User: The target is a valyl-tRNA synthetase tRNA-binding arm domain-containing protein from the Terrabacteria group. How does the starting antibody Fv sit on it?

Target: MLFMDRAELERELDRLKEELEDIKLERYFMLEKTSIHVPGHLRNKYDKEIGKIENRIEKVETELSLLL

Starting design: VH: EVQLVESGGGLVQPGGSLRLSCAASGFTKPLRKMHWVRQAPGKGLEWVAYIDTRFGDTSYADSVKGRFTISADTSKNTAYLQMNSLRAEDTAVYYCARDEFLRGVYAIFPYWGQGTLVTVSS VL: DIQMTQSPSSLSASVGDRVTITCRASQSTNADVAWYQQKPGKAPKLLIYSDSILESGVPSRFSGSRSGTDFTLTISSLQPEDFATYYCQQQDPYRWTFGQGTKVEIK

This is the structural model for those sequences.
């Protein structure tokens, strides 16, 4: 199995940060922008998905810090 | 080139069933949010159903609730509309549409299929 | 529920005319509106989203605006290819409601 090099990790981090910004904006549209009251369980689903992306970012940042 | 292609339309008797398919190709992002929109002959557009494949979240127009089921197979980039207990008023061209994110705005339909005709007639 | 009522249901116009189509929400809404053009036998084509943002490749003669519950599509100088039916759509999750359409015909 090949390890990701610094350039690959940096590209993955950029992709994840963009994905995080996109899903946060989607959450705003789906939960807050709408004029219709949306079920509360959808908020939990978005927050869980956001947390998964945040955890992946933290992992990639840790891997980058180990490459010195 | 990005493309949505509907199939499965045809002539069916009242009370019958059909299953429509919407195959997506050429998109770089996976299938996430898809809609069915129908148009009766000479009439306007009517939103029918929605699915978010990430959450299993679905919603239906009142006119089809309990009779139609939207589903998806993300491994095939395909959405489906199972239509049961069909009525004459379900006669329409059925479009699939991809709910997309454009320039920081969400919940818009920039991509549509060409439609598939469903005729419910005795 | 919020209904979207378009006016007029049809209009006749000449090339070069300024055309205005209005879509009215039945009650106050924070939801955005999109506009679609549809020609016979074809799928709808997105023109405008978020009330006023032009989709890529849409001519600048198309514009959209909002005032309270009234949403407006304007064609500043009608061209031959603009004869079509136009639909507004409320972009409100779970309530993706379309207006009934406005047919723009050649005079």
């Amino acid at each position: 199995m090949l390890f990701m090099d610094r350039a690959e990790l940096e590209r993955e981090l950029d992709r994840l940060k963009e994905e995080l910004e996109d899903i946060k904006l989607e959450r705003y549209f789906m939960l807050e922008k709408t004029s219709i009251h949306v079920p509360g369980h959808l908020r939990n689903k978005y927050d869980k998905e956001i947390g998964k992306i945040e955890n992946r970012i933290e992992k990639v940042e840790t891997e980058l810090s180990l490459l010195l | 080139e990005v493309q949505l292609v509907e199939s499965g339309g045809g002539l069916v008797q009242p009370g019958g069933s059909l299953r429509l398919s919407c195959a997506a190709s050429g998109f770089t992002k996976p299938l996430r949010k898809m809609h069915w929109v129908r148009q009766a002959p000479g009439k306007g557009l009517e939103w029918v159903a929605y699915i978010d494949t990430r959450f299993g979240d679905t919603s239906y127009a009142d006119s089809v609730k309990g009779r139609f089921t939207i589903s998806a197979d993300t491994s095939k980039n395909t959405a489906y509309l199972q239509m049961n207990s069909l009525r004459a008023e379900d006669t329409a061209v059925y479009y699939c549409a991809r709910d997309e994110f454009l320039r920081g705005v969400y919940a818009i339909f920039p991509y549509w299929g060409q439609g598939t005709l469903v005729t419910v007639s005795s | 529920d919020i209904q979207m009522t378009q006016s007029p249901s049809s209009l006749s116009a000449s090339v070069g005319d300024r055309v205005t189509i209005t879509c009215r929400a039945s009650q106050s809404t924070n939801a955005d509106v999109a506009w679609y053009q549809q020609k016979p036998g074809k799928a709808p084509k997105l023109l405008i989203y978020s009330d006023s943002i032009l989709e890529s490749g849409v001519p600048s003669r198309f514009s959209g605006s909002r005032s309270g519950t009234d949403f407006t599509l304007t064609i500043s100088s009608l061209q031959p290819e603009d004869f079509a039916t136009y639909y507004c759509q409320q972009q409100d999750p779970y309530r993706w409601t379309f207006g009934q359409g406005t047919k723009v015909e050649i005079k």

Model: These structures are computed, not measured, and so is every verdict on whether a change strengthens, weakens or maintains binding. HC and LC mark the antibody's heavy and light chains, each numbered sequentially; unmarked residues are the target's.

The heavy chain covers helical surface. HC F55 lies against L42, K45, Y46 and E49, HC F101 against L25, and HC Y106 against F29. HC K33 and HC R54 form salt bridges with E26, which also has HC D52 nearby. The light chain holds M30 and the loop from K33 to V38.

User: The first candidate is HC F55R + HC Y106E + LC N30S. The aromatics cover the L42–E49 patch and F29, and the backbone of LC N30 hydrogen-bonds to K33.

Model: The result is a large predicted loss, with no reliable pose. Replacing both rings with charges probably sacrifices nonpolar contact, though the changes cannot be separated.

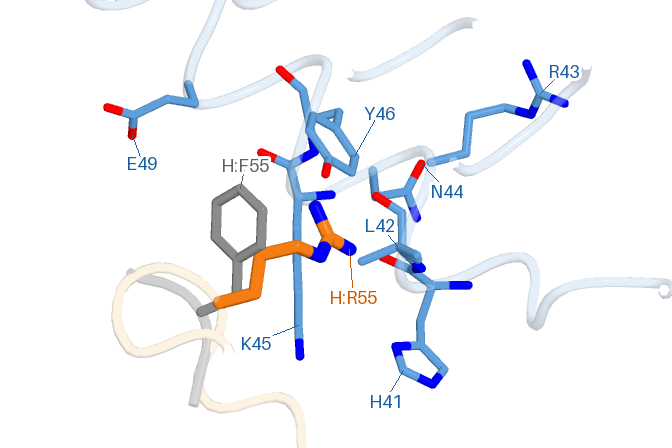
HC F55R, overlaid on the earlier pose near L42, K45, Y46 and E49, with the old side chain gray, the new orange and the target blue. Each close-up shows one of several predicted models, with close polar atoms joined by dashes; only those that persist from model to model count as bonds in the text.

User: What about HC D52K + LC A31T? The CDR-H2 aspartate sits near E26; the alanine has no steady contact.

Model: Predicted affinity holds level, so the parent stays. HC K52 forms a salt bridge with E26, touches M30 and hydrogen-bonds to Y46, while LC T31 meets T34. HC K33 loses its bridge to E26, so the gains may be offset.

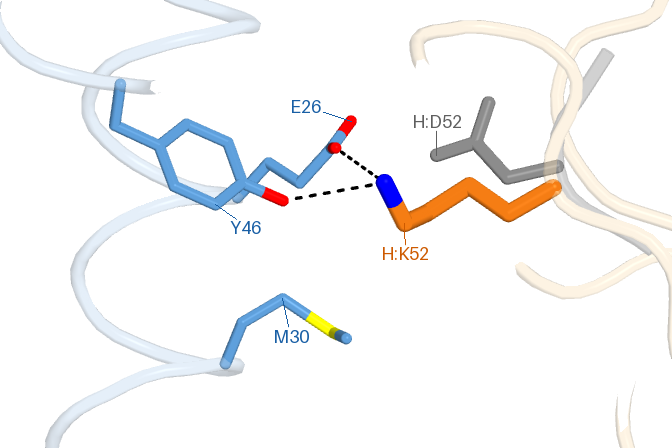
HC D52K by E26, M30 and Y46, with the old binder overlaid on the new pose.

User: And HC K33N + HC V105Q + LC Y94G? The lysine pairs with E26, the valine makes no lasting contact, and the tyrosine touches M30 and V38.

Model: This is expected to hurt, and the placement becomes uncertain. One plausible cause is that glycine leaves nothing to cover M30.

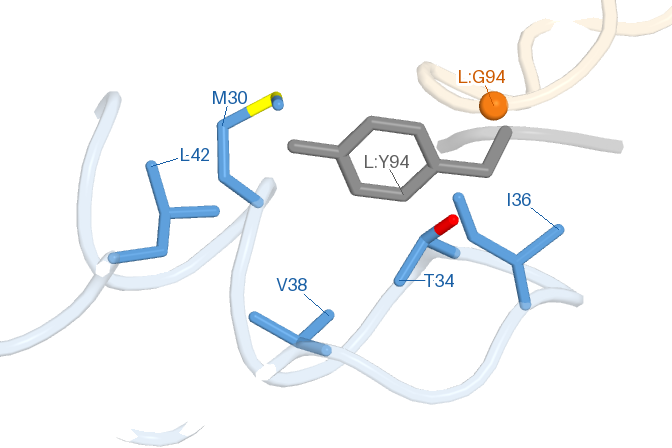
LC Y94G beside M30, T34 and V38.

User: Next is HC R32F + LC P93D. The arginine grazes E26, and the CDR-L3 proline rests on M30 and T34.

Model: Predicted affinity decreases, and no dependable pose emerges. Aspartate may suit the nonpolar M30 poorly, and losing proline could loosen the loop.

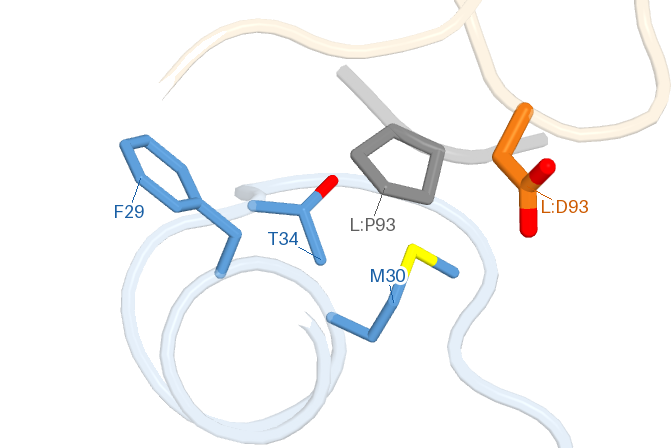
LC P93D near F29, M30 and T34.

User: How about HC D52N + HC I108S? The aspartate faces E26, and the CDR-H3 isoleucine has no steady contact.

Model: That brings a large predicted gain and becomes the parent. HC N52 hydrogen-bonds to E26 and Y46, while HC S108 still has no steady partner. Swapping a repelling carboxylate for a similarly sized amide is the likely benefit, although the serine could contribute indirectly.

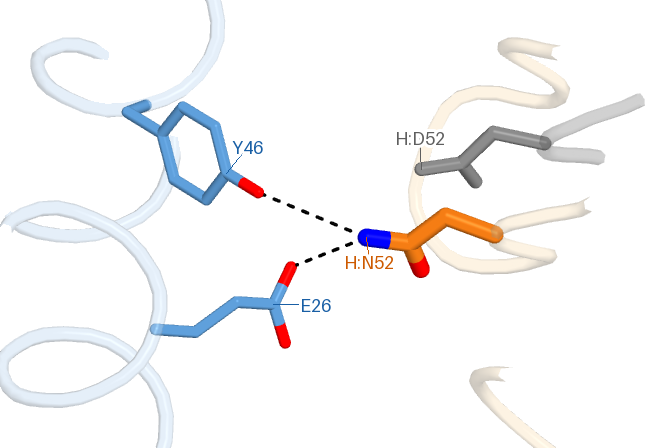
HC D52N with E26 and Y46.

User: Then HC Y106T + LC Y94M? The HC tyrosine touches F29, and the LC tyrosine M30 and I36.

Model: The modelled interface deteriorates. HC T106 keeps F29, but LC M94 retains only M30, and neighboring LC D92 and LC P93 lose hydrogen bonds to the target loop. Weaker support for that loop may be responsible.

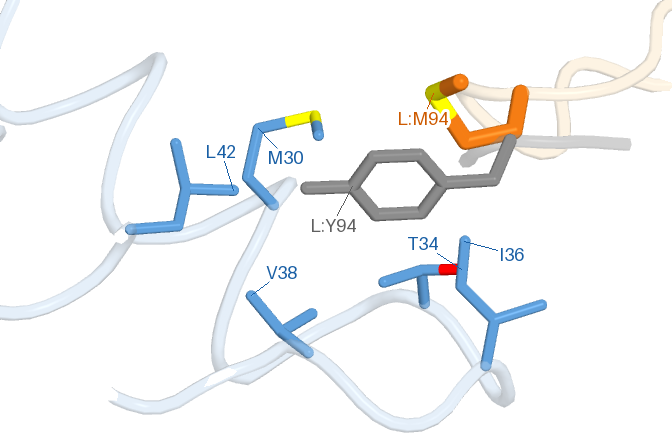
LC Y94M near M30, T34 and I36.

User: What of HC D57E + HC F101Y + LC N30D? HC D57 brushes L42, HC F101 lies across L25, E26 and F29, and LC N30 bonds to K33 through its backbone.

Model: These are predicted to destabilize the complex severely, leaving no trustworthy pose. The added hydroxyl may fit a snug site badly, or the extra negative charge may oppose this glutamate-rich surface.

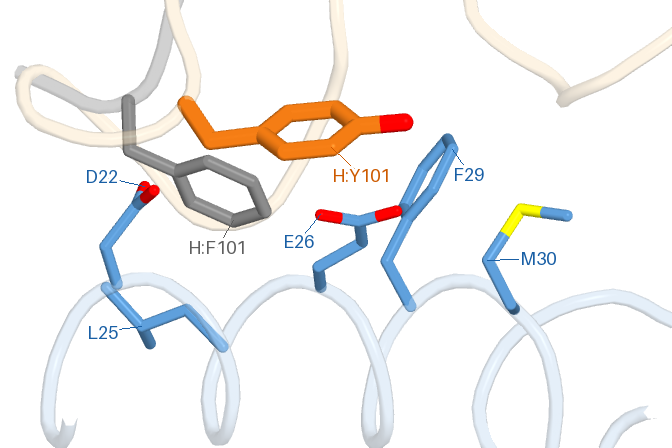
HC F101Y against L25, E26 and F29.

User: Consider HC K33N + HC Y106T + HC F109K. The lysine now only skims E26, the tyrosine touches F29, and the phenylalanine has no steady contact.

Model: Predicted affinity increases, making this the parent. HC N33 meets M30, HC T106 touches Y28 and F29, and HC K109 has no steady partner. Elsewhere, HC R103 forms a salt bridge with E18 and HC K29 reaches D22, suggesting a better fit along the acidic helix. HC K33N and HC Y106T each appeared in predicted losses earlier, so their context evidently matters.

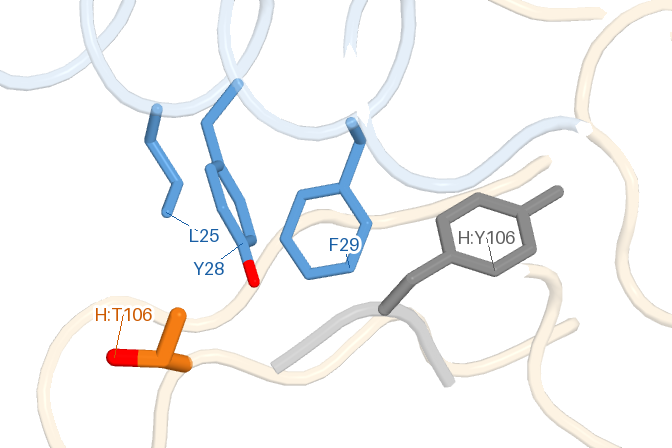
HC Y106T by L25, Y28 and F29, with the old binder overlaid on the new pose.

User: What does HC Y50G + HC D57N + HC L102V do? The originals lightly touch M30, L42 and L25, respectively.

Model: Predicted binding is about the same, so the parent stays. HC G50 has no steady contact, HC N57 grazes M30 and HC V102 grazes L25. These positions seem peripheral.

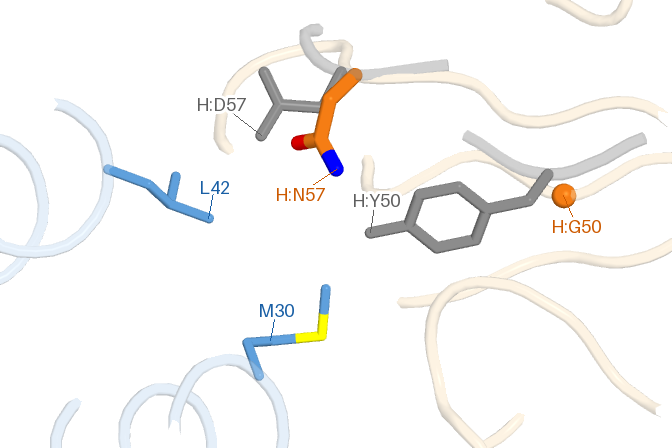
HC D57N and HC Y50G near M30 and L42.

User: And HC R32V + HC Y50S + HC F55L? The arginine pairs with E26, the tyrosine skims M30, and the phenylalanine covers L42, K45, Y46 and E49.

Model: There is no clear predicted difference, and nothing is carried forward. HC V32 touches E26 without a salt bridge, and HC S50 loses M30. HC L55 keeps L42, K45 and Y46, suggesting that nonpolar bulk can serve here without a ring.

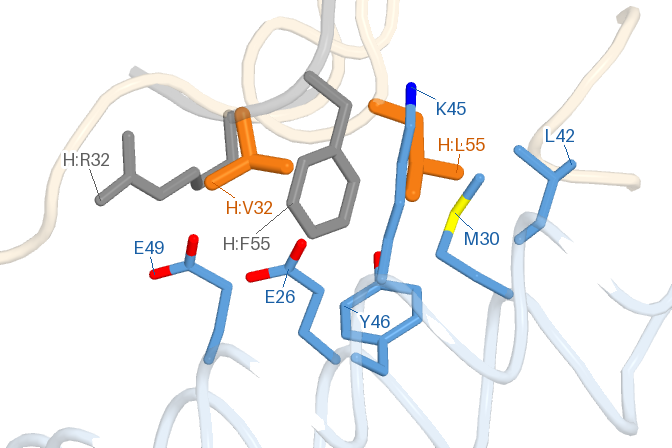
HC F55L and HC R32V with E26, L42, K45 and Y46.

User: Next comes HC T106Y + LC Y94R. The threonine touches Y28 and F29; the tyrosine hydrogen-bonds to M30's backbone and contacts M30, T34, I36 and L42.

Model: The modelled interface is comparable, and the parent remains. HC Y106 touches L25 and Y28. LC R94 rests against M30 and I36 and bonds to the backbone of I36 and H37, so its long stem and polar tip may stand in for tyrosine.

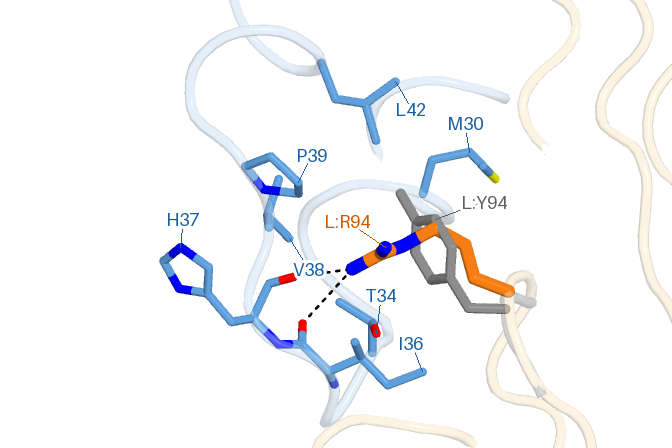
LC Y94R by M30, I36 and H37.

User: How about HC L102I + HC S108N + LC T29I? The leucine brushes L25, the serine now touches F29, and the threonine brushes S35.

Model: The effect is predicted to be neutral, leaving the parent in place. Each replacement keeps much the same contact, probably explaining the tolerance.

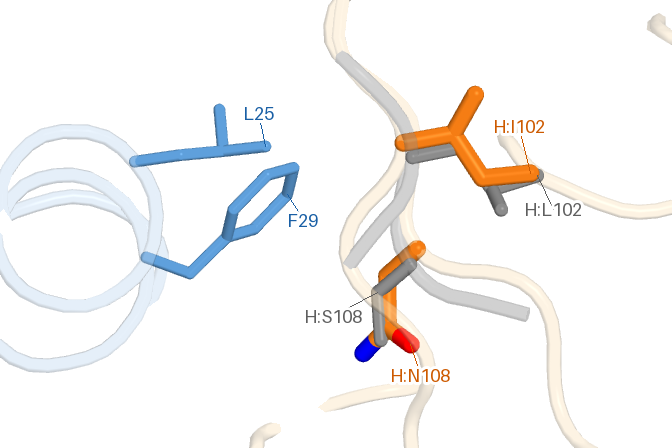
HC S108N and HC L102I near F29 and L25.

User: Then HC S108G + LC D32P? The serine meets F29, and the CDR-L1 aspartate forms a salt bridge with the target's K33.

Model: This gives a predicted loss. LC P32 touches F29 but cannot replace the salt bridge, HC G108 hardly reaches F29, and HC T106 loses it. Either the missing charge pair or reduced cover of F29 could matter.

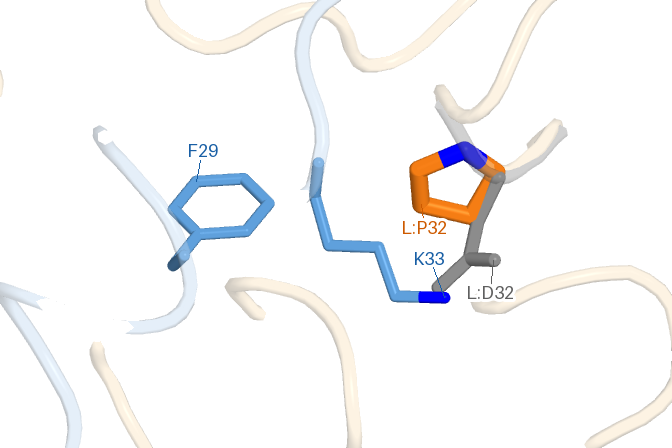
LC D32P beside the target's F29 and K33.

User: What about HC R54Y + LC Y94F? The arginine touches I23 and pairs with E26; the tyrosine bonds to M30's backbone and contacts M30, T34, I36 and L42.

Model: The pair is expected to hurt. HC Y54 keeps I23 but loses E26, while LC F94 keeps the packing without the hydrogen bond. Either lost polar interaction might be responsible.

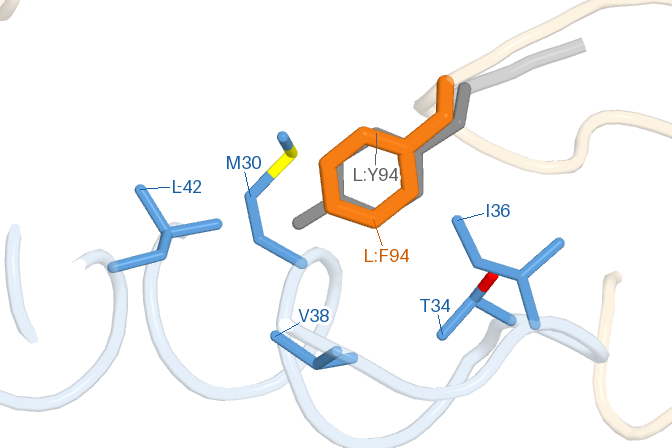
LC Y94F among M30, T34, I36 and L42.

User: And HC D57M + HC L102F + LC Y94F? The first two positions skim L42 and L25, and the tyrosine sits as before.

Model: Predicted affinity is essentially unchanged, so the parent stays. HC M57 settles against L42, HC F102 grazes L25, and LC F94 again keeps its packing. The hydroxyl thus looks dispensable, pointing toward HC R54Y in the previous candidate, unless the methionine compensates here.

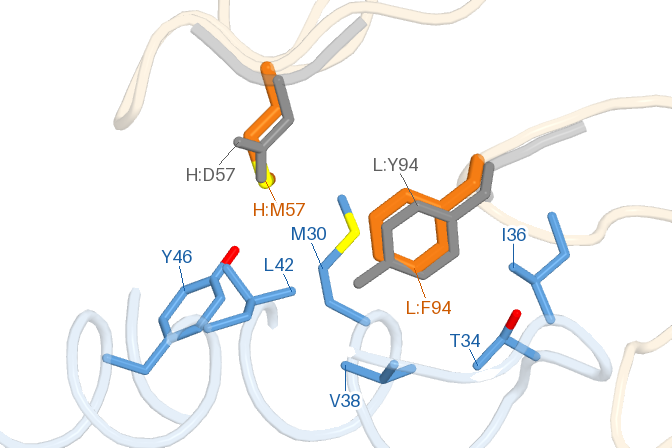
LC Y94F and HC D57M near M30, I36 and L42.

User: What happens with HC N52D + HC F101I + LC P93N? The asparagine hydrogen-bonds to E26, the phenylalanine spans L25, E26 and F29, and the proline meets M30 and T34.

Model: The modelled interface deteriorates sharply. HC D52 puts negative charge beside E26 again, and HC I101 touches the same residues with a smaller side chain. LC N93 keeps M30 and bonds to F29's backbone but loses T34. Renewed repulsion fits the earlier candidates, though all three changes may contribute.

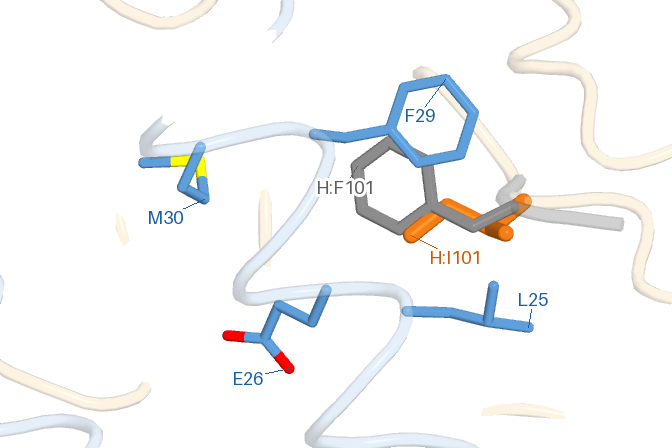
HC F101I against L25, E26 and F29.

User: And HC K29R + HC L102V? The CDR-H1 lysine forms a salt bridge with D22, and the leucine skims L25.

Model: Predicted binding is maintained, and the parent stands. HC R29 keeps the bridge and HC V102 still grazes L25, so either basic side chain appears to suit D22.

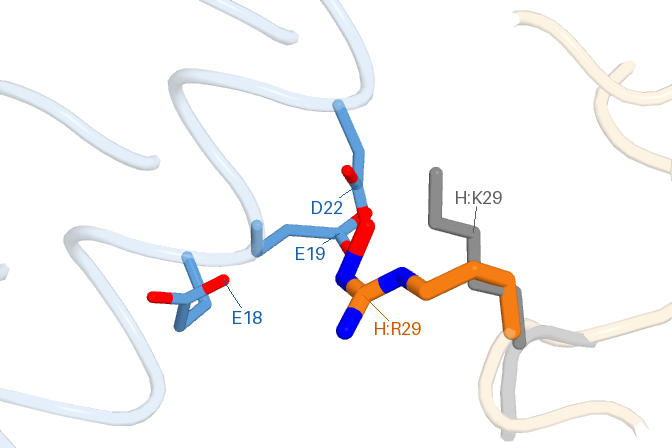
HC K29R near E18, E19 and D22.

User: Which design is best overall, and what does this target want?

Model: The best carries HC K33N + HC D52N + HC Y106T + HC I108S + HC F109K. It shows a large predicted gain over the start, with a moderately confident modelled interface.

Final design: VH: EVQLVESGGGLVQPGGSLRLSCAASGFTKPLRNMHWVRQAPGKGLEWVAYINTRFGDTSYADSVKGRFTISADTSKNTAYLQMNSLRAEDTAVYYCARDEFLRGVTASKPYWGQGTLVTVSS VL: DIQMTQSPSSLSASVGDRVTITCRASQSTNADVAWYQQKPGKAPKLLIYSDSILESGVPSRFSGSRSGTDFTLTISSLQPEDFATYYCQQQDPYRWTFGQGTKVEIK

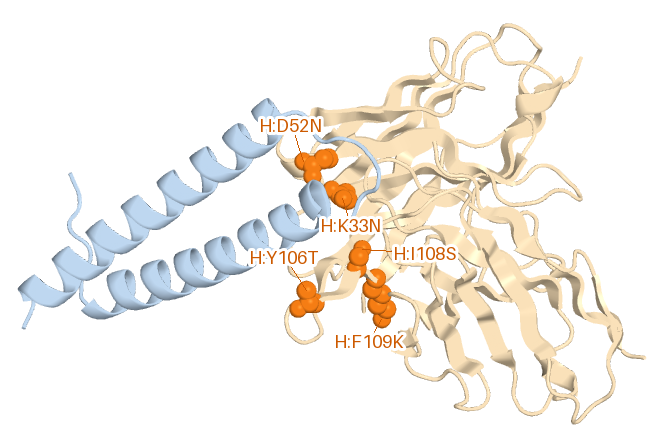
The final complex, with the target pale blue, the binder pale orange and side chains that differ from the start as orange spheres.

Along the acidic helix, the predictions favor a neutral hydrogen-bond donor at HC 52 beside E26, with basic HC K29, HC R54 and HC R103 meeting D22, E26 and E18. They favor nonpolar cover: phenylalanine or leucine at HC 55 over L42 and Y46, and HC F101 over L25 and F29. Around M30 and the target loop, they favor LC P93, an aromatic or arginine at LC 94, LC D92 bonding to T34 and S35, and LC D32 paired with the target's K33. HC 50, 57 and 102 appear tolerant.

Since changes came in groups, the cautions are inferences: avoid an acid at HC 52, a charge on the HC 55 patch, glycine or methionine at LC 94, and removing the charges at HC 54 or LC 32.